These notes follow a small three-dimensional puzzle: a 64-residue minibinder set against the DUF2018 domain-containing protein from Sulfurospirillum. Every structure and every effect on binding described here was computed by a model, not measured at the bench. Each mutant was built from the running best and compared with it, and took its place only if it was predicted to bind better.

Target sequence: MKDLFLNPYAIISGSMRLGDDMLHMDEDDFLVGTPQSKFFDVMFHANRTIVEDALLNCVERHVAMESILEELASKYDIDLEQEIMNFKYEKQDEMHHRKMDFFISTVGDVLTKNE
Starting binder sequence: MKAMIRFLEEAIASTNDPEERDLFEALLRYVRKMAKEGGAEARRKAREALFYHLPRAKELLRRQ

This is the structural model for those sequences.
């Protein structure tokens, strides 16, 4: 019978319950975390060296990308800060989905390194 | 990887909750990316990410 595939909601709702005594976490709070909150949970509880390496990789990528973009923006007479702000506030759905993708992939990398 | 992709596709089709849909779609994008990369490491990354975000799916998919 394929009732599970017709109603995956029932599968998900049962598994989202935490063992912690959270008074706001009742039967109606079936989603207790987001990719963002789960990303931070991993970062605060994973091995310190693994977390430091992940964060340093993000810092190094940011610095490199910013330097490259500043050079390109100067070459093409583009206001880089304005373009960043435009993206953040005019493409909020894309920002949301790209952040989710980043959080999910980073968690996958960190979790497999603890093995 | 086919089982994880099929599970997520059916979950997306069945959900009426936009937050659930966003999560399932993001997980599906990730699992498809790992399937394209291939190999045992990519499969482990996909399984770890999927089960961390959807622990209930672990019981349904642990025998694949």
């Amino acid at each position: 019978m394929k009732d599970l595939f017709l109603n995956p909601y029932a599968i998900i709702s049962g598994s989202m319950r935490l063992g912690d005594d959270m008074l706001h976490m009742d039967e109606d709070d079936f989603l207790v975390g987001t990719p963002q909150s789960k990303f931070f949970d991993v970062m605060f509880h994973a091995n310190r060296t693994i977390v430091e390496d992940a964060l340093l990789n993000c810092v190094e990528r940011h610095v490199a990308m910013e330097s490259i973009l500043e050079e390109l923006a100067s070459k093409y007479d583009i206001d880089l800060e304005q373009e960043i702000m435009n993206f953040k506030y005019e493409k909020q759905d894309e920002m949301h989905h790209r952040k989710m993708d980043f959080f999910i992939s980073t968690v996958g990398d960190v979790l497999t390194k603890n093995e | 990887m086919k089982a994880m992709i099929r599970f997520l596709e059916e979950a997306i089709a069945s959900t009426n909750d936009p937050e659930e849909r966003d999560l399932f779609e993001a997980l599906l994008r990730y699992v498809r990316k790992m399937a394209k990369e291939g190999g045992a490491e990519a499969r482990r990354k996909a399984r770890e990410a999927l089960f961390y975000h959807l622990p209930r799916a672990k019981e349904l998919l642990r025998r694949q």

The starting binder was modelled as a helical bundle that met the target mainly through its helices 2 and 3. From helix 2, L23 sat against the target's P35, A26 against M100, and L27 and Y30 against I104. D22 hydrogen-bonded to the target's H96, and R29 formed a salt bridge with D101. From helix 3, Y52 lay among the target's K38, V42, V107 and L111, with H53 beside it on P35, K38 and I104. Nearer the other end of that helix, R44 and K45 paired with the target's acidic E115 and D109, while the binder's E48 sat close to E115, acid near acid.

The first mutant carried R6K in helix 1 and Y52D in helix 3. Introduced into this binder, the pair is predicted to be a setback for binding. R6 had made no steady contact, whereas Y52 had packed on K38, V42, V107 and L111 of the target and hydrogen-bonded to K38's backbone. The model gave no pose reliable enough to show what replaced this. Aspartate, small and charged, probably suits that largely greasy pocket poorly.

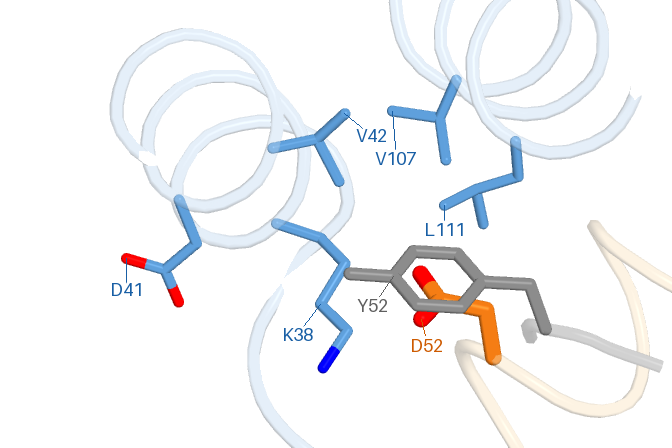
Y52D in close-up, with the old side chain in gray, the new one in orange and the target's K38, D41, V42, V107 and L111 in blue. Each close-up shows one of several predicted models, with close polar atoms joined by dashes; the text counts only contacts that most of the models share.

The next mutant combined L27I, in helix 2, with Y52D again. From what the model says, this pair likely diminishes binding, and by a large margin. L27 had packed on the target's I104, and Y52 had held the same contacts as before. Again no trustworthy pose emerged. Losing tyrosine's ring is a plausible part of the cause, but L27I was never separated from it.

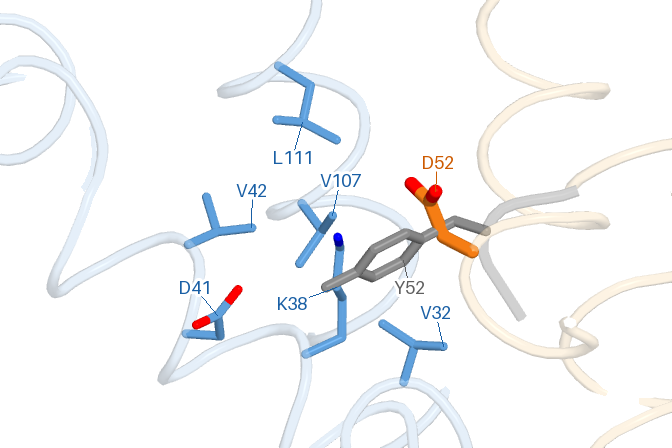
Y52D in close-up, with the target's V32, K38, D41, V42, V107 and L111.

Then came S14V in helix 1 and E48D in helix 3. Taken on their own, the two mutations appear to be binding-neutral in the prediction. S14 had only grazed the target's P8, and V14 lost even that. D48 kept packing on L111 and gained a hydrogen bond to T112, but remained an acid near the target's E115. That unrelieved like charge may be why the new bond brought no visible benefit.

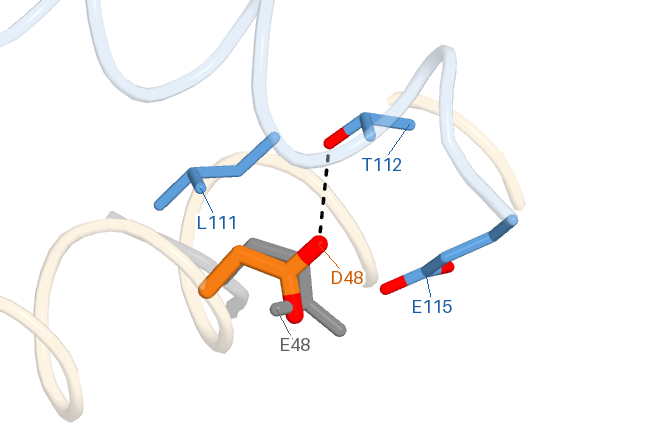
E48D in close-up, with the target's L111, T112 and E115.

Position 48 was changed again, this time to asparagine, in a mutant pairing K36A with E48N. For the binder in complex with the target, this variant is predicted to be a strongly affinity-enhancing change, and both mutations were carried forward. Residue 36, in helix 2, made no steady contact before or after. N48 still packed on L111 and now hydrogen-bonded to both T112 and E115 of the target. Asparagine is neutral, so it probably removed the repulsion while staying polar, though K36A was not tested apart.

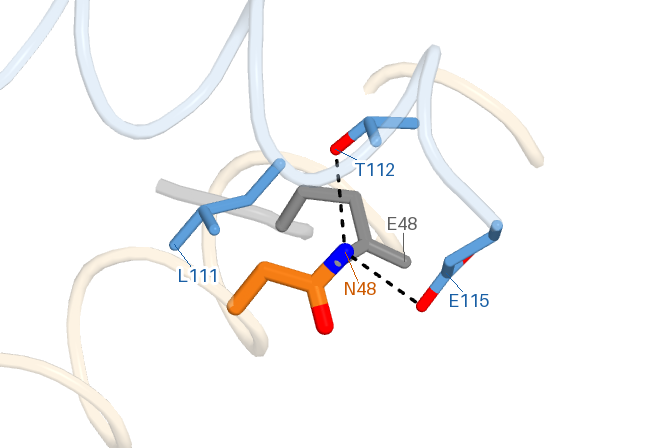
E48N in close-up, with the target's L111, T112 and E115.

The next mutant put two asparagines into helix 2, D22N and R29N. Introduced into this binder, they are predicted to be a severe setback for binding. N22 kept its packing on the target's M100 and added H97, and Y30 gained a hydrogen bond to D109. N29, however, only brushed D101, where arginine had made a salt bridge. Losing that charge pairing is the likelier cause, although D22N may have contributed.

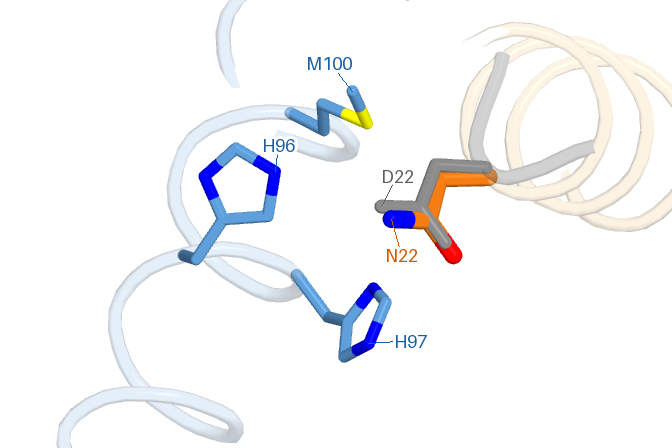
D22N in close-up, with the target's H96, H97 and M100.

R29K and Y52M followed together. From what the model says, this pair likely diminishes binding. K29 preserved the salt bridge with the target's D101. M52 still packed on K38, V107 and L111, but lost V42 and both hydrogen bonds with K38. Methionine is greasy but has no hydroxyl, which may explain the loss better than the lysine does.

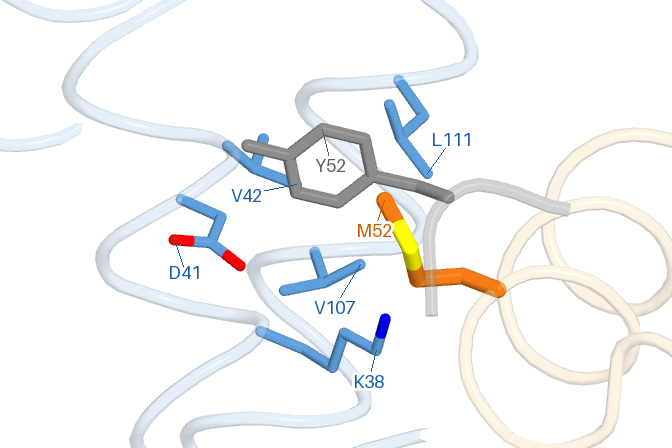
Y52M in close-up, with the target's K38, D41, V42, V107 and L111.

Two alanines were then enlarged, A26F in helix 2 and A49L in helix 3. Taken on their own, the mutations appear to disfavor binding heavily in the prediction. A26 had packed on the target's M100, and A49 had lightly touched I104 and G108. The model could not settle on a pose for the enlarged pair. Both alanines faced the target closely, so added bulk probably had little room.

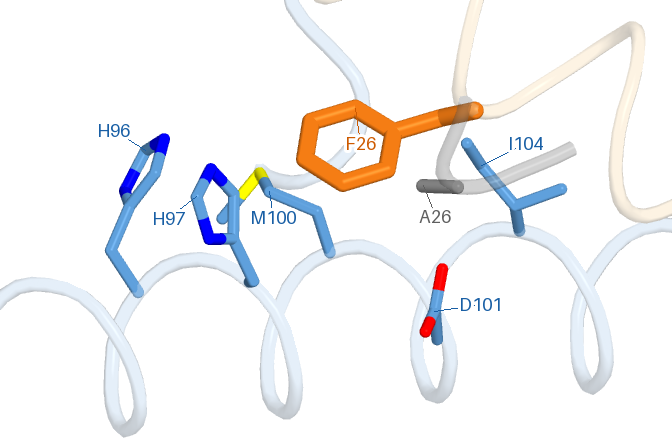
A26F in close-up, with the target's H96, H97, M100, D101 and I104.

E20D and F24Y, both in helix 2, came next. For the binder in complex with the target, this variant is predicted to be an affinity-neutral change. Both original side chains had packed on the target's F30, and neither replacement held it. Meanwhile R44 gained a hydrogen bond to T112's backbone, which may have offset the loss.

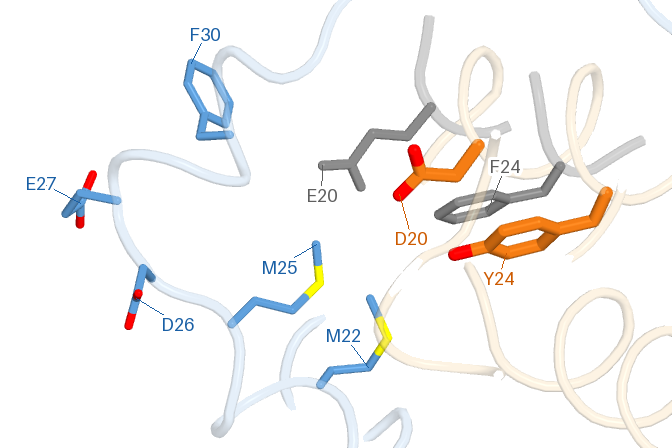
E20D and F24Y in close-up, with the target's M22, M25, D26, E27 and F30.

The following mutant joined R29L to L60F, a helix 4 change. Introduced into this binder, the pair is predicted to be a large setback for binding. L29 barely met the target's D101, and F60 lost the packing that L60 had made on M22. Leucine carries no charge to pair with D101, a likely contributor, but L60F could share the blame.

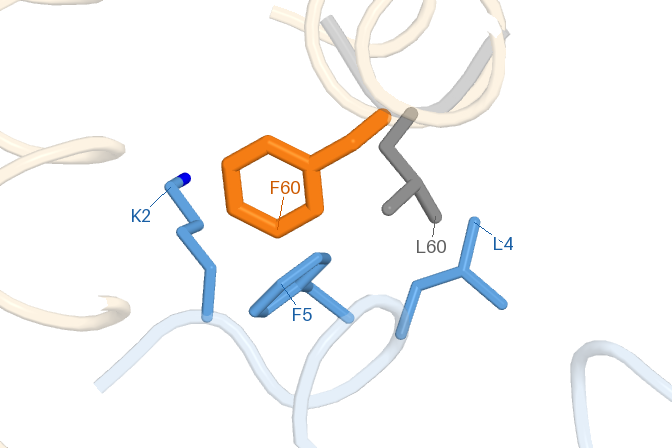
L60F in close-up, the old binder laid onto the new pose, with the target's K2, L4 and F5.

R29Y was then paired with H53L. From what the model says, this pair likely has no effect on binding. Y29 packed on the target's D101 without a salt bridge, and L53 kept K38 and I104 but lost P35 and V107. Elsewhere, K33 formed its own salt bridge with D101, D22 bonded to H96, and R44 bonded to T112's backbone. K33's positive charge may have stood in for that of R29.

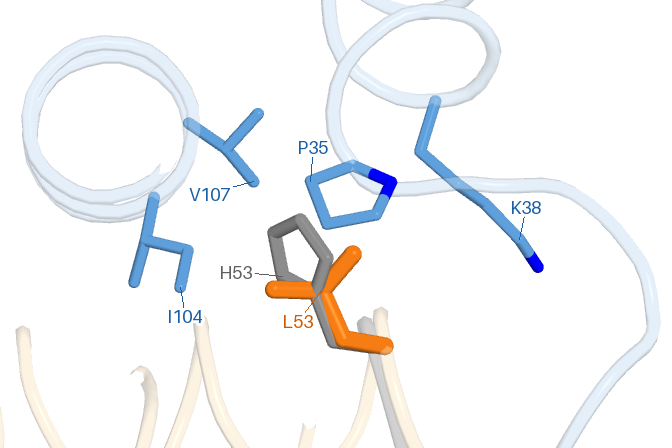
H53L in close-up, with the target's P35, K38, I104 and V107.

H53F came with R62E, in helix 4. Taken on their own, the two mutations appear to favor binding in the prediction, and both joined the running best. F53 kept every contact of H53: packing on the target's P35, K38, I104 and V107, and a backbone hydrogen bond to K38. D22 also bonded to H96, and K45 reached G108. A nonpolar ring probably suits this mostly greasy patch better than histidine. R62 touched nothing before or after, but its contribution was not isolated.

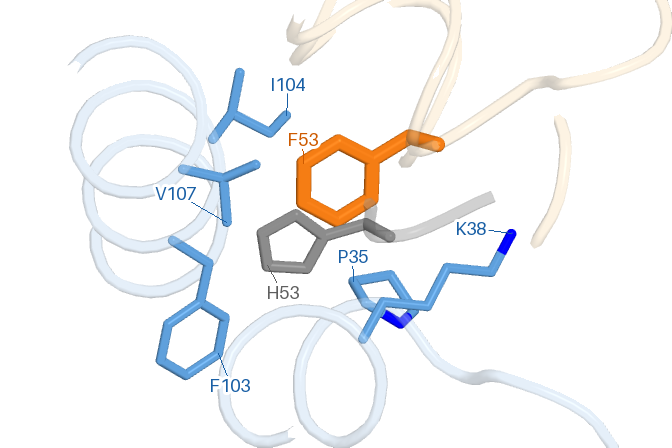
H53F in close-up, with the target's P35, K38, F103, I104 and V107.

Two helix 2 aromatics changed next, F24Y and Y30H. For the binder in complex with the target, this variant is predicted to be an affinity-neutral change. Position 24 made no steady contact either way, and H30 still packed on the target's I104 and S105. Histidine also has an aromatic ring, which may be enough here.

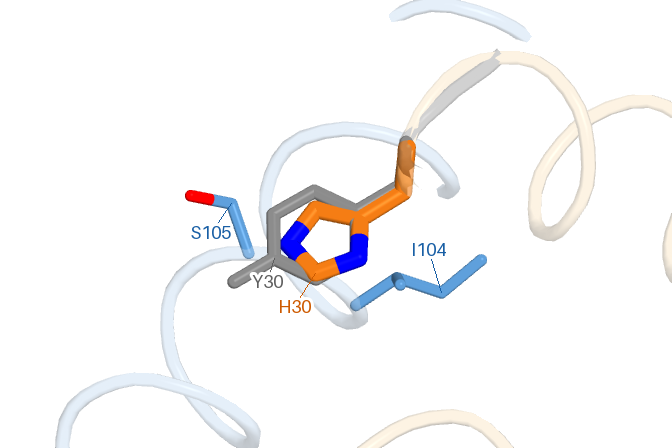
Y30H in close-up, the old binder laid onto the new pose, with the target's I104 and S105.

F24P and F53Y were tried together. Introduced into this binder, they are predicted to be a neutral change for binding. P24 merely grazed the target's Y9. Y53 retained all of F53's packing and exchanged the backbone bond to K38 for a side-chain bond to P35's backbone. Tyrosine is close to phenylalanine in size and aromaticity, which fits the even result.

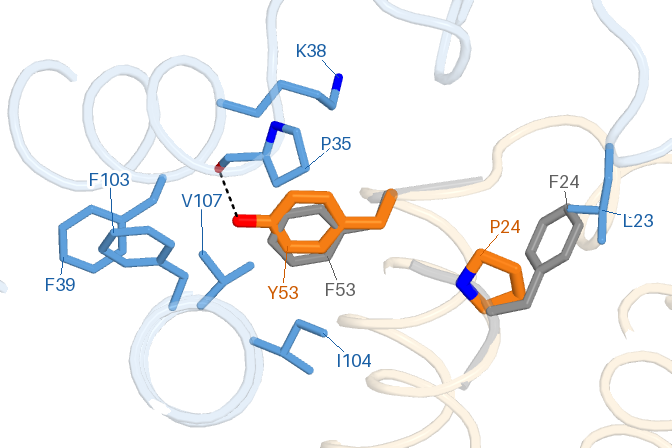
F53Y and F24P in close-up, the old binder laid onto the new pose, with the target's L23, P35, K38, F39, F103, I104 and V107.

The next mutant carried R44N and F53W, both in helix 3. From what the model says, the pair likely diminishes binding. N44 lost the salt bridge with the target's E115 and only skimmed T112. W53 kept its packing and added F103, but lost the backbone bond to K38, while D22 came away from M100. The missing positive charge at 44 may matter, though tryptophan's extra size could as well.

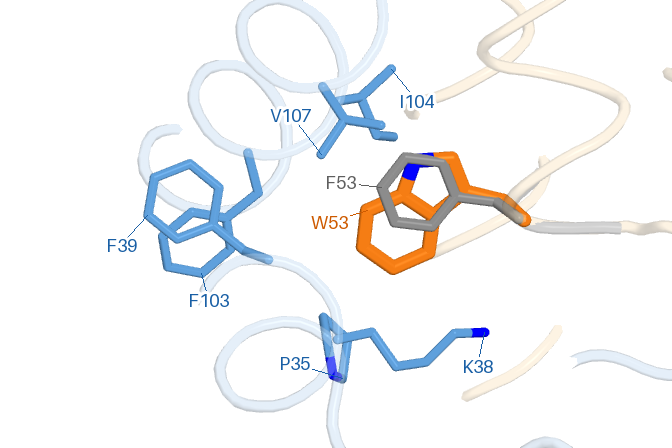
F53W in close-up, the old binder laid onto the new pose, with the target's P35, K38, F39, F103, I104 and V107.

R44K was then combined with L60Y. Taken on their own, the mutations appear to be binding-neutral in the prediction. K44 only lightly touched the target's T112 and E115, and residue 60 made no steady contact in either form. Lysine keeps the positive charge near E115, which may be why its weaker contact cost little.

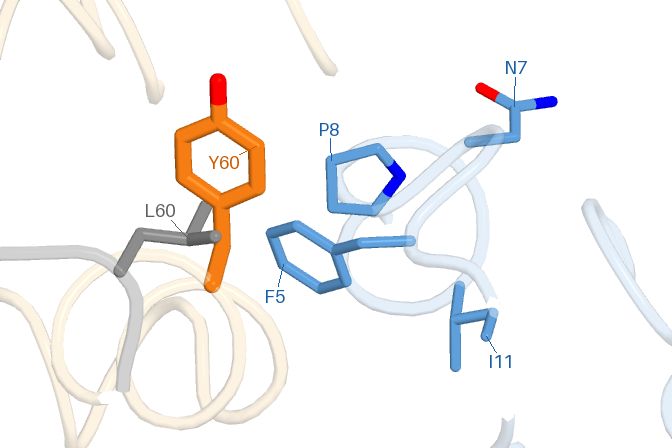
L60Y in close-up, with the target's F5, N7, P8 and I11.

L23G, in helix 2, arrived with L54D, in a loop. For the binder in complex with the target, this variant is predicted to be a strongly affinity-reducing change. G23 hardly met the target's M100, on which L23 had packed. D22 also lost its bond to H96, and K45 its packing on G108. Residue 54 touched nothing in either form. Glycine has no side chain to fill the space, a probable cause, though L54D remains a possible partner in it.

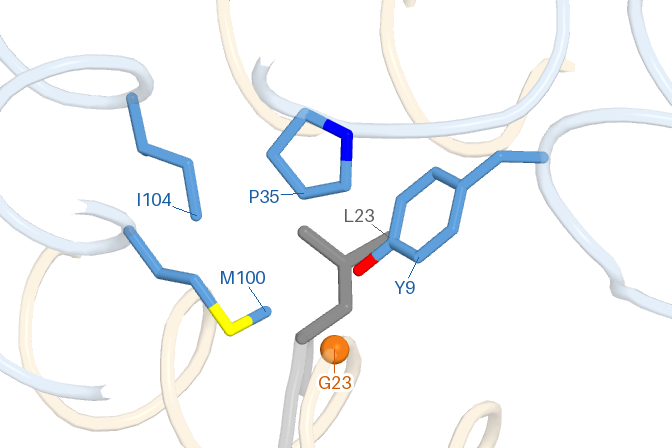
L23G in close-up, with the target's Y9, P35, M100 and I104.

F53L and L60G followed. Introduced into this binder, the pair is predicted to be a setback for binding. L53 held the target's K38 and I104 but lost P35, V107 and the backbone bond to K38. N48 gained packing on L111, and residue 60 stayed out of contact. Leucine is smaller than phenylalanine and lacks its ring, which probably explains the thinner packing.

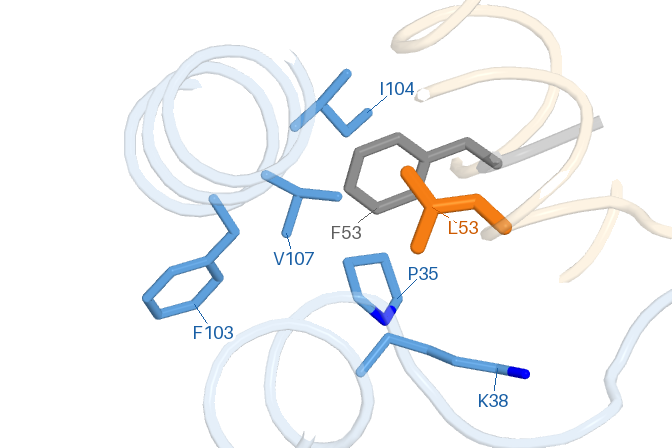
F53L in close-up, with the target's P35, K38, F103, I104 and V107.

A26L was paired with N48G. From what the model says, these mutations likely diminish binding, and greatly. L26 still packed on the target's M100, but D22 and L23 no longer did. G48 just touched L111, having lost the hydrogen bonds to T112 and E115. Glycine cannot supply the polar side chain that made those bonds, and the larger residue at 26 may have crowded its neighbors; the two effects cannot be separated.

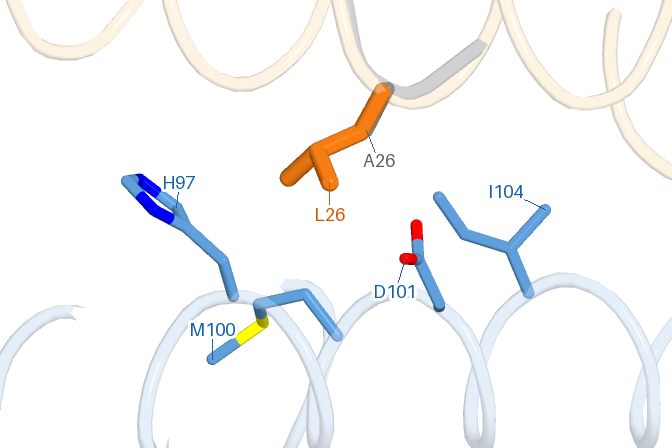
A26L in close-up, the old binder laid onto the new pose, with the target's H97, M100, D101 and I104.

Another mutant carried F7P, in helix 1, and R29E. Taken on their own, the two mutations appear to disfavor binding in the prediction. E29 hydrogen-bonded to the target's H97 but sat near D101, acid against acid. New contacts appeared elsewhere: P7 on the target's L23, E20 on M25, and F53 on F103. They did not rescue the design, perhaps because of that like charge, though F7P was not tested alone.

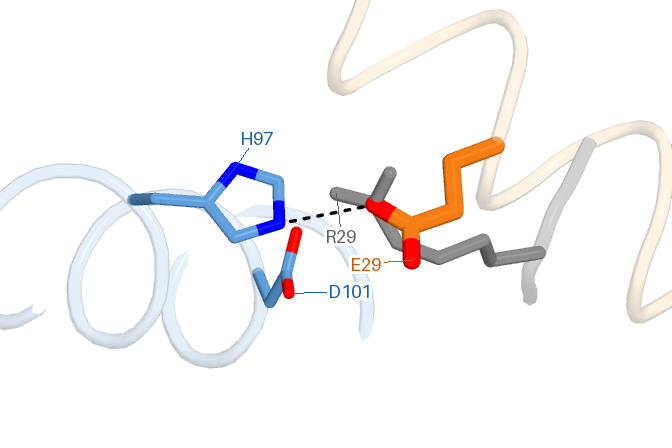
R29E in close-up, with the target's H97 and D101.

That closed the series. The overall best was the running best carrying K36A, E48N, H53F and R62E, predicted to bind far better than the starting design.

Final binder sequence: MKAMIRFLEEAIASTNDPEERDLFEALLRYVRKMAAEGGAEARRKARNALFYFLPRAKELLERQ

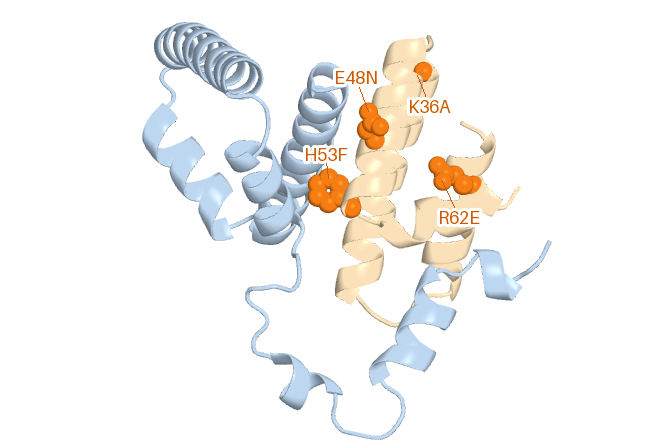
The whole final complex, with the target in pale blue, the binder in pale orange and the side chains that differ from the start as orange spheres.

What does this target want from a binder? The predictions favor two neighboring helices that combine a greasy center with well-placed charges. On helix 3, position 52 favors tyrosine, which both packs and hydrogen-bonds at the target's K38; aspartate and methionine appeared only in losing pairs. Position 53 favors a mid-sized aromatic, phenylalanine or tyrosine. Leucine looked weaker than phenylalanine, and tryptophan is doubtful, since each came with another mutation. Position 48 favors neutral, polar asparagine near the target's T112 and E115, rather than an acid or glycine.

On helix 2, the predictions favor leucine at 23 and a small alanine at 26, both against the target's M100. Leucine at 27 and an aromatic at 30 serve I104, where histidine at 30 was tolerated. Position 29 favors a positive charge facing D101; asparagine, leucine and glutamate all came in losing pairs, while tyrosine held even when K33 supplied a charge. A positive residue at 44, arginine or lysine, suits E115. D22 and K45 also belong to the modelled interface, with K45 pairing with D109, but D22 was changed only alongside R29 and K45 never was. Above all, the predictions advise against placing acids beside the target's D101 or E115, bulk at 26, or a charge in the pocket that holds Y52.